Reshaping a nanobody against an ASCH domain protein

The target was an ASCH domain-containing protein from a marine sediment metagenome, and the sequence used may represent just one domain of it.

Target sequence: MTTKILYLTLKRKWFDLIAKGEKRIEYREVKPYWTRRLLDKDGIIKAFDEIHFRNGYGKDAPLLKTEWWGMVENNGMYEILIGDVIK

The binder was a nanobody of 125 residues.

Starting design: QVQLQESGGGLVQAGGSLRLSCAASGRTFSTYNMGWFRQAPGKEREFVAAIIALSGKTKYVDSVKGRFTISRDNSKNTVYLEMNSLKPEDTAVYYCGAADYYSGGLYNADSYDYWGQGTQVTVSS

In silico complex, binder last:
Amino acid sequence: MTTKILYLTLKRKWFDLIAKGEKRIEYREVKPYWTRRLLDKDGIIKAFDEIHFRNGYGKDAPLLKTEWWGMVENNGMYEILIGDVIK
Amino acid sequence: QVQLQESGGGLVQAGGSLRLSCAASGRTFSTYNMGWFRQAPGKEREFVAAIIALSGKTKYVDSVKGRFTISRDNSKNTVYLEMNSLKPEDTAVYYCGAADYYSGGLYNADSYDYWGQGTQVTVSS
């Protein structure tokens, strides 16, 4: 069984709010780039286990891990539900 | 609107088992995070277990891990709590709660918008 991870990059403000448990929804526009990352070829939401957030680009950028609690599409936005922080 | 009705409570000897059911009515049961809380006399409702609507992940208070199992059956609009190896300290009124899938505060009773009437579980020594 392989852990399926969604990788996201965030600005420091949002990264810090997620670390505190104060931000529980992350938004992405419904555009081809995000659609390919979030949905499979049949248009089914991918079954992620975790979300890994980085503050910035590069392999040494700060890392925060949370559970994946699902996603909905609403008003042209993907609404990613952020679960508990994983240590 | 969501209406919730618990059932399956009763009197059981320590070490015994019970299965609680929570039947939901109303639209979109599958989009609600569902939780079980319990309340002993003179205490506030305390978190027991939850199941996340959109991911199916389950959460438990440490004191029941390995003994209780929460599950849901969306075709029957029902959430269950299987309780094994029951102890006298599990004695309480058990409540089923529902929270919109946007809610992240599953461990706090204040985050739940709908509640059932409760079912009594009594564990004798």

Numbering runs sequentially along each chain and follows no antibody scheme. All structures and effects on binding described here are computed estimates, not measured results.

The site lay mostly on the target's strands, where Ile25, Trp69, Val72 and Leu81 offered nonpolar surface alongside the acidic Glu67, Glu79 and Asp84, with Arg24 in a loop. From the binder's CDR2, Ile52, Ser55 and Lys57 rested on Trp69, Lys57 also touched Glu67, Leu54 met Leu81, and Lys59 formed salt bridges with Glu67 and Asp84. From CDR3, Tyr101 lay against Val72 and Leu81, Tyr102 against Ile25 and Glu79, and Leu106 against Trp69, while Gly104 and Tyr107 made hydrogen bonds to Arg24 and Asp84 respectively. This design was the first lead, and each variant was built on the current lead and compared with it.

With Y101E+Y102F made, recognition of the target was predicted to deteriorate sharply. The variant could not be placed reliably on the target, so its contacts were unknown. Glu101 plausibly put a charge where the tyrosine had covered the target's nonpolar Val72 and Leu81, while Phe102 lacked the hydroxyl for a hydrogen bond to Glu79. The starting design remained the lead.

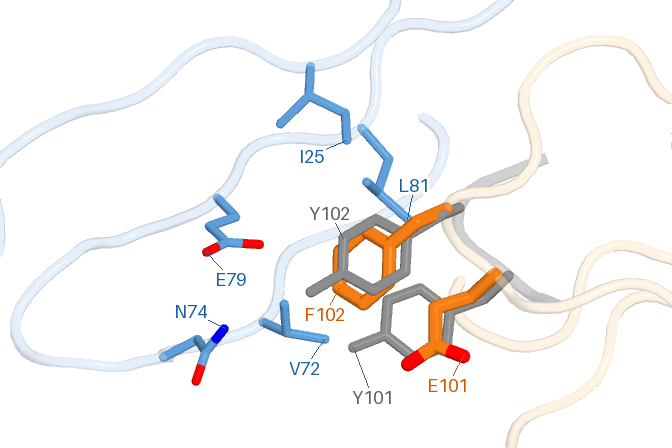
Y101E and Y102F near the target's Ile25, Val72, Glu79 and Leu81, with old side chains in gray, new ones in orange and target residues in blue. These views use one predicted model apiece and draw its polar contacts as dashes; the text goes by what most predictions agree on, which may be fewer bonds.

When S55V+G105N was assessed, the binder outperformed the current lead in predicted binding. Val55 sat on the target's Trp69 as serine had, but a small hydrocarbon side chain probably suits an indole ring better than a hydroxyl does. Like the glycine before it, Asn105 made no lasting contact with the target, though it could have influenced the shape of CDR3. The gain belonged to the pair, and both were carried forward.

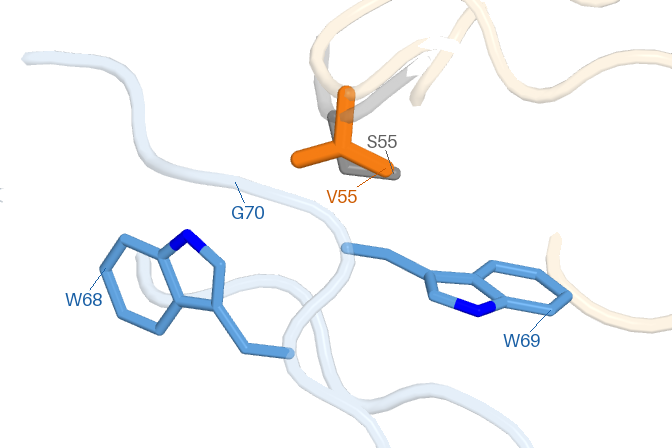
S55V beside the target's Trp68, Trp69 and Gly70.

Variant V55L+G104Y was modelled as a badly compromised binder. Leu55 reached beyond the target's Trp69 to Trp68 and Gly70, and Tyr104 kept the backbone hydrogen bond to Arg24 while also leaning on that residue. The added contacts did not explain the loss, although either larger side chain may have fitted awkwardly. The lead was unchanged.

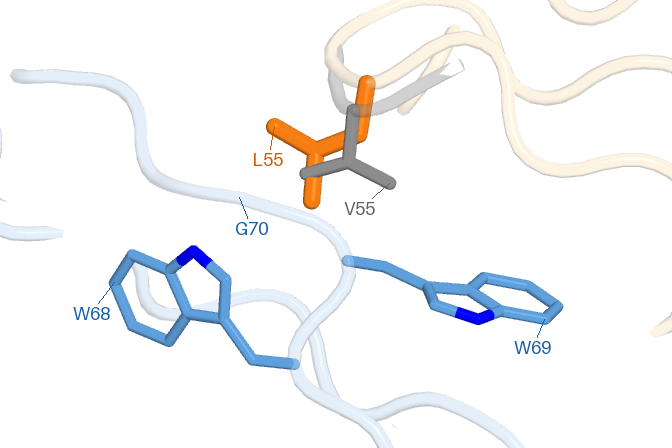
V55L beside the target's Trp68, Trp69 and Gly70.

Relative to the current lead, Y101F+Y102F+G104Y+L106T was predicted to disfavor complex formation. Phe101 still covered the target's Val72 and Leu81, and Thr106 still touched Trp69. However, Phe102 kept Ile25 but lost Glu79, and Tyr104 lay against Arg24 and Trp69 without the backbone hydrogen bond. The binder's Tyr107 also stopped packing against Asp84. Weaker polar anchoring may have contributed, and the variant was set aside.

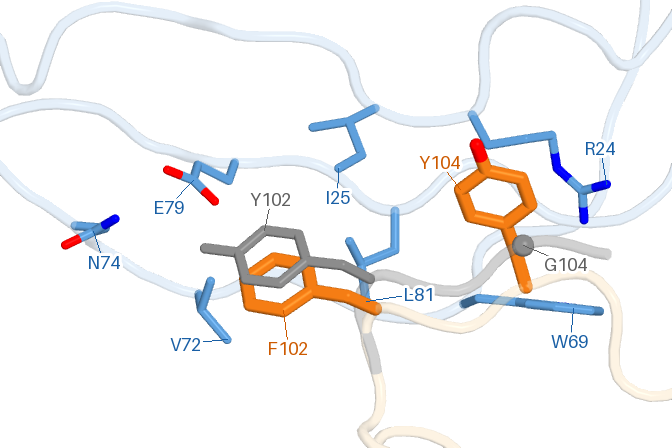
Y102F and G104Y with the target's Arg24, Ile25, Trp69 and Glu79.

Next came K57I+Y102F, which left predicted binding about the same. Lys57 had rested against the target's Glu67, whereas Ile57 only grazed Glu67, Trp68 and Trp69. Phe102 again held Ile25 and gave up Glu79. The hydrogen bond to Glu79 therefore seemed dispensable in this setting, unless the two substitutions offset each other. Neither was adopted.

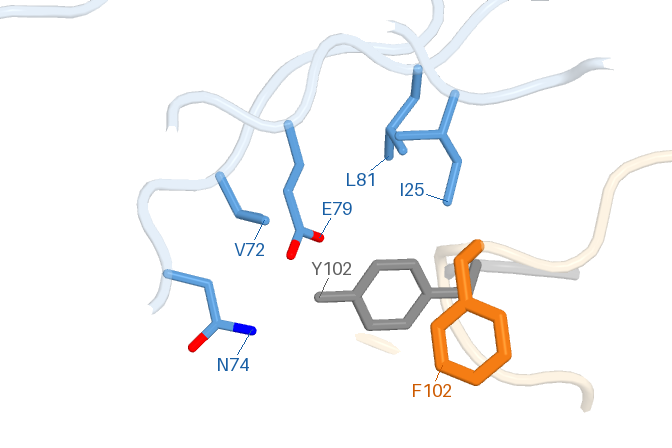
Y102F near the target's Ile25, Glu79 and Leu81.

Where Y101I+G104R was made, the binder's computed affinity climbed. Ile101 preserved the contacts with the target's Val72 and Leu81, suggesting that an aromatic ring was unnecessary there. Arg104 kept the backbone hydrogen bond to Arg24, lay along that residue and added a hydrogen bond to the backbone of Glu22. Arginine's long, flexible side chain is well suited to reaching such backbone groups. The binder's Tyr102 also gained contact with Leu81. This variant became the current lead.

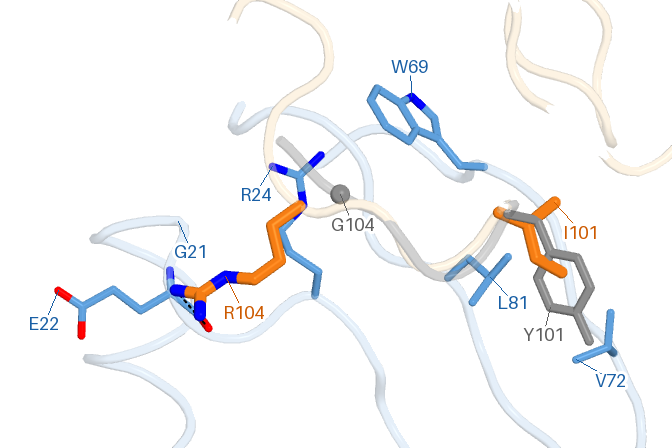
Y101I and G104R with the target's Glu22, Arg24, Val72 and Leu81.

Once L54S+L106D was introduced, recognition of the target was expected to fall steeply. In the lead, Leu54 now rested on the target's Gly70, and Leu106 on Trp69. The variant gave no trustworthy binding arrangement. Both substitutions swapped a hydrophobic side chain for a small polar one, and shielding aspartate from water against a tryptophan would probably be costly. Both leucines were retained.

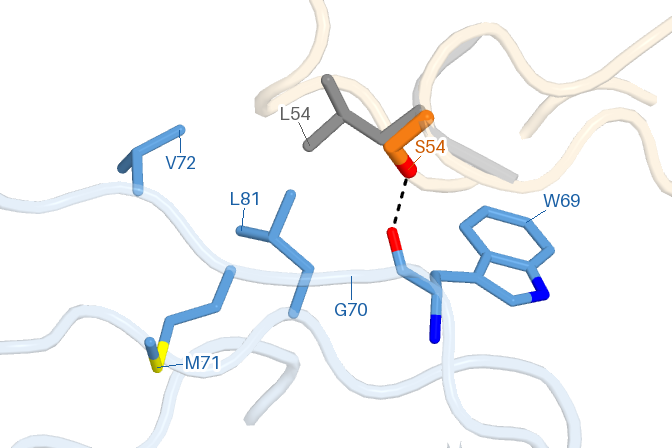
L54S near the target's Trp69, Gly70 and Leu81.

On assessment of L54I+Y102D, the binder greatly underperformed the current lead in the prediction. Ile54 still met the target's Gly70. Asp102 touched Ile25 but lost the tyrosine's contacts with Glu79 and Leu81, and the binder's Ile101 came away from Val72. A short acidic side chain covers little nonpolar surface and may have been repelled by Glu79, although isoleucine's different branching could also have mattered. The lead stood.

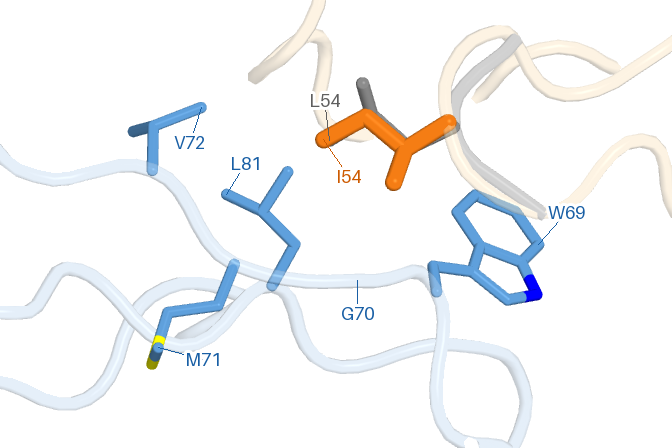
L54I near the target's Trp69, Gly70 and Leu81.

Variant V55A+I101M behaved computationally as a weaker binder. Ala55 touched the target's Trp68 as well as Trp69, but had less side chain to offer than valine. Met101 kept Val72 and lost Leu81, and the binder's Tyr107 no longer packed against Asp84. Compact, branched side chains may have filled these spots better than a methyl group or a flexible chain. Val55 and Ile101 stayed.

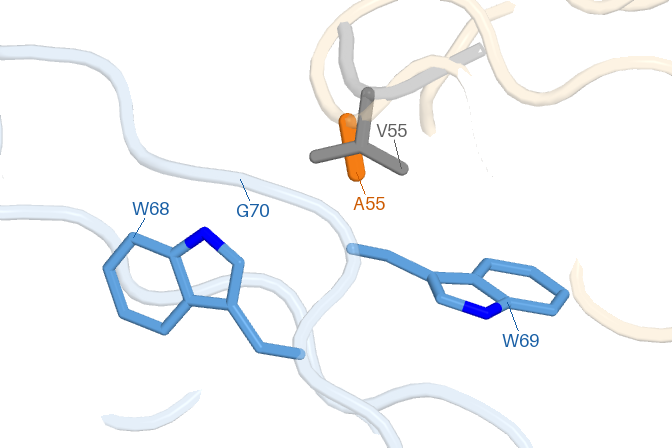
V55A beside the target's Trp68, Trp69 and Gly70.

Compared with the current lead, K57W+L106K seemed in the model to disfavor complex formation strongly. Lys57 formed a salt bridge with the target's Glu67 in this lead. Trp57 gave that up, instead lying against Glu67 and Trp69 and hydrogen bonding to the backbone of Trp68. Lys106 still reached Trp69 but brought a charge to a hydrophobic contact. Since the lysine at 57 had been replaced earlier without a net cost, suspicion fell on tryptophan's bulk or the new charge at 106. The pair was dropped.

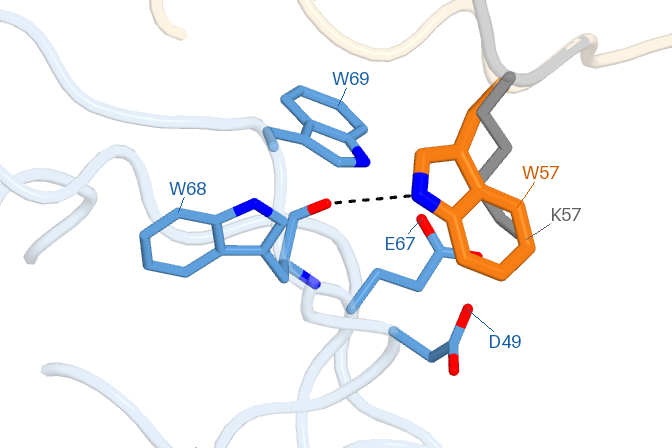
K57W with the target's Glu67, Trp68 and Trp69.

Consider L54P+Y107R, which was predicted to hurt binding severely. Pro54 lost the target's Gly70 and only brushed Trp69, and its ring may have constrained the CDR2 backbone. Tyr107 had both hydrogen bonded to Asp84 and rested against it, yet Arg107 found no stable partner, despite a charge that might seem ideal for aspartate. The binder's Ile101 also lost Val72. The lead was kept.

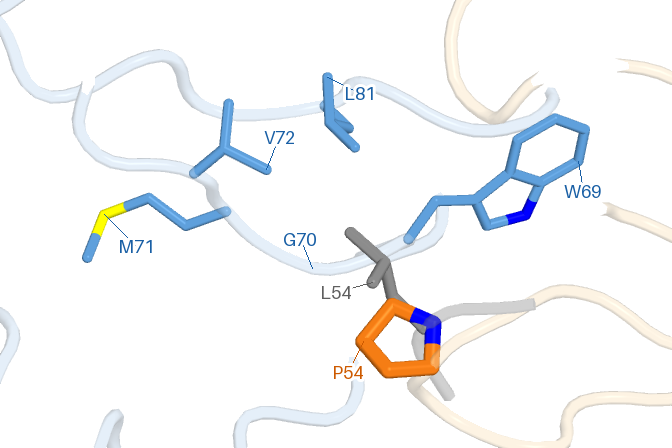
L54P near the target's Trp69, Gly70 and Leu81.

Where K57N+Y102H was made, predicted affinity slipped. Asn57 lost the salt bridge and merely skimmed the target's Glu67, Trp68 and Trp69. His102 retained Ile25 and the hydrogen bond to Glu79, but no longer packed against Glu79 or Leu81. Elsewhere in the binder, Val55 gained Trp68 and Tyr107 lost its packing on Asp84. Tyrosine's larger ring may thus have offered something that the hydrogen bond alone could not. Neither substitution was retained.

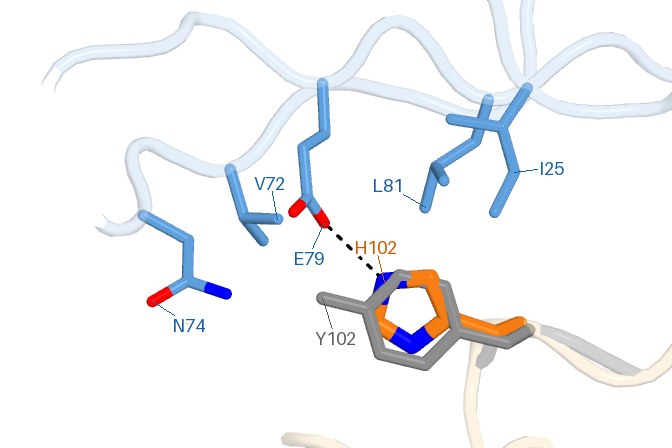
Y102H near the target's Ile25, Glu79 and Leu81.

With I52F+R104W in place, recognition of the target was predicted to worsen greatly. Phe52 stayed on the target's Trp69. Trp104 touched Arg24 but lost the hydrogen bonds to Glu22 and Arg24. The binder's Leu106 also left Trp69, and Tyr107 stopped packing against Asp84, which suggested that one or both new rings had displaced this part of CDR3. The lead did not change.

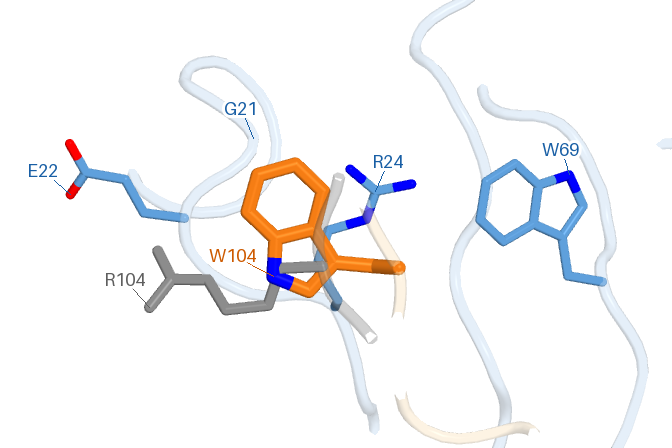
R104W with the target's Glu22, Arg24 and Trp69.

When L54V+V55T+I101P+Y102R was evaluated, the binder fell far short of the current lead in computed binding. Val54 kept the target's Gly70 and Thr55 touched Trp68 and Trp69, but Pro101 scarcely reached Val72 and Leu81. Arg102 held Ile25 and formed a salt bridge with Glu79 while losing Leu81, and the binder's Arg104 no longer lay along Arg24. The new salt bridge apparently could not make up for poorer nonpolar packing, and the variant was discarded.

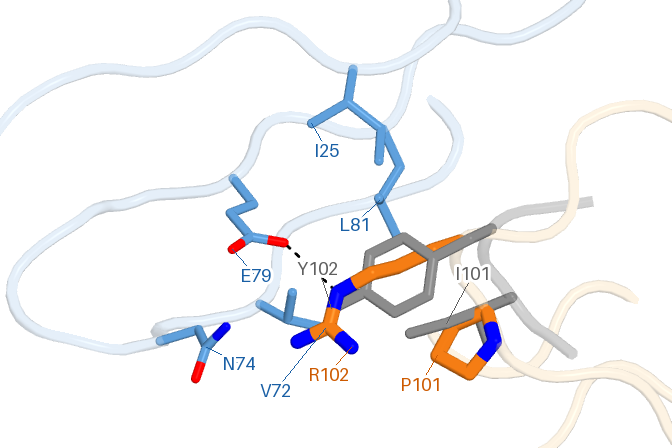
I101P and Y102R with the target's Ile25, Val72, Glu79 and Leu81.

Variant F29V+R104F+A109P+S111A was modelled as an improved binder. Phe104 gave up the hydrogen bonds to the target's Glu22 and Arg24 but nestled against Arg24, Ile25, Trp69 and Leu81, while the binder's Ile101 lost Val72. Neither tyrosine nor tryptophan at 104 had reached Ile25 or Leu81, so a ring without a hydroxyl or extra bulk may have fitted this hydrophobic patch best. Positions 29, 109 and 111 made no sustained target contact before or after, but could have affected loop shape, so Phe104 could not take sole credit. All four substitutions entered the lead.

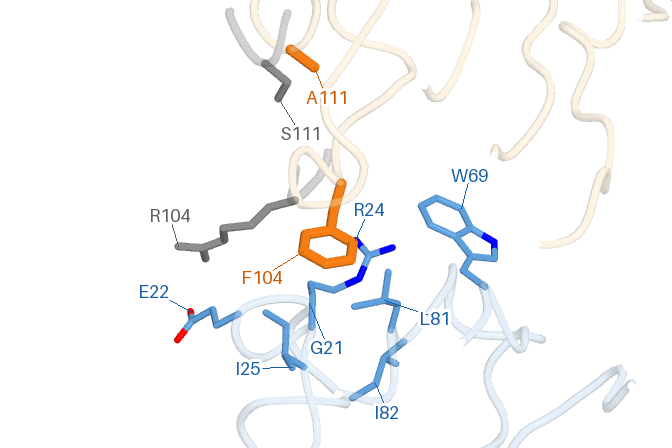
R104F and S111A, shown with the target's Arg24, Ile25, Trp69 and Leu81.

Relative to the current lead, T31D+V55S+F104G+N105D was expected to disfavor complex formation heavily. Gly104 recovered the backbone hydrogen bond to the target's Arg24 but abandoned the patch that phenylalanine had covered. Ser55 touched Trp68 and Trp69, Asp105 only grazed Arg24, and Asp31, like the threonine it replaced, made no lasting contact. Lost hydrophobic packing was a likely cause, and the variant was not pursued.

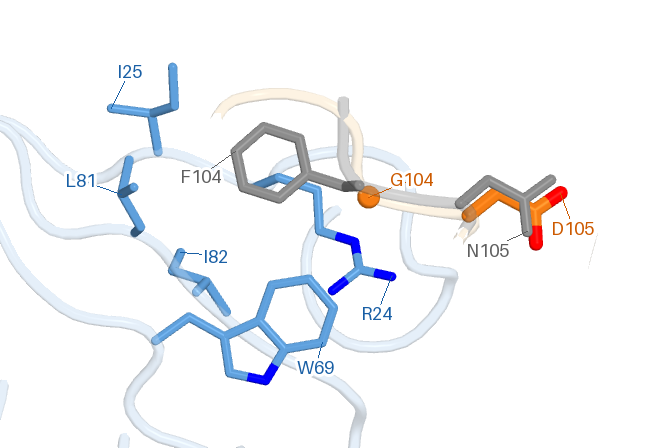
F104G and N105D with the target's Arg24, Ile25, Trp69 and Leu81.

The best design overall therefore carried F29V+S55V+Y101I+G104F+G105N+A109P+S111A relative to the start. It was predicted to bind far better than the starting design, with a confidently modelled interface.

Final design: QVQLQESGGGLVQAGGSLRLSCAASGRTVSTYNMGWFRQAPGKEREFVAAIIALVGKTKYVDSVKGRFTISRDNSKNTVYLEMNSLKPEDTAVYYCGAADIYSFNLYNPDAYDYWGQGTQVTVSS

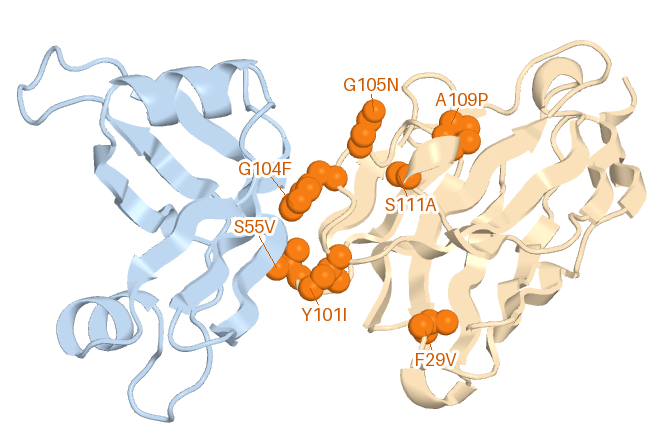
The final complex, with the target in pale blue, the binder in pale orange and the side chains that differ from the start as orange spheres.

For this target, the predictions favored well-fitted hydrophobic side chains around Trp69, Ile25 and Leu81, although no substitution was tested alone. On the binder, that meant Ile52, Val55 and Leu106 against Trp69, Leu54 over Gly70, Ile101 against Leu81, and Phe104 spanning Arg24, Ile25, Trp69 and Leu81, with arginine a polar alternative at 104. The target's acidic residues were best met by Tyr102 at Glu79, Tyr107 at Asp84, and Lys59 bridging Glu67 and Asp84. Lys57 also paired with Glu67, though isoleucine at 57 and phenylalanine at 102 were tolerated together in an earlier lead. The predictions argued against charges at 101 and 106, charged replacements for either tyrosine, prolines at 54 and 101, and side chains larger or smaller than valine at 55. They likewise discouraged phenylalanine at 52, and tyrosine, tryptophan or a return to glycine at 104. Shape and chemistry suited to the local surface appeared to matter more than simply adding contacts.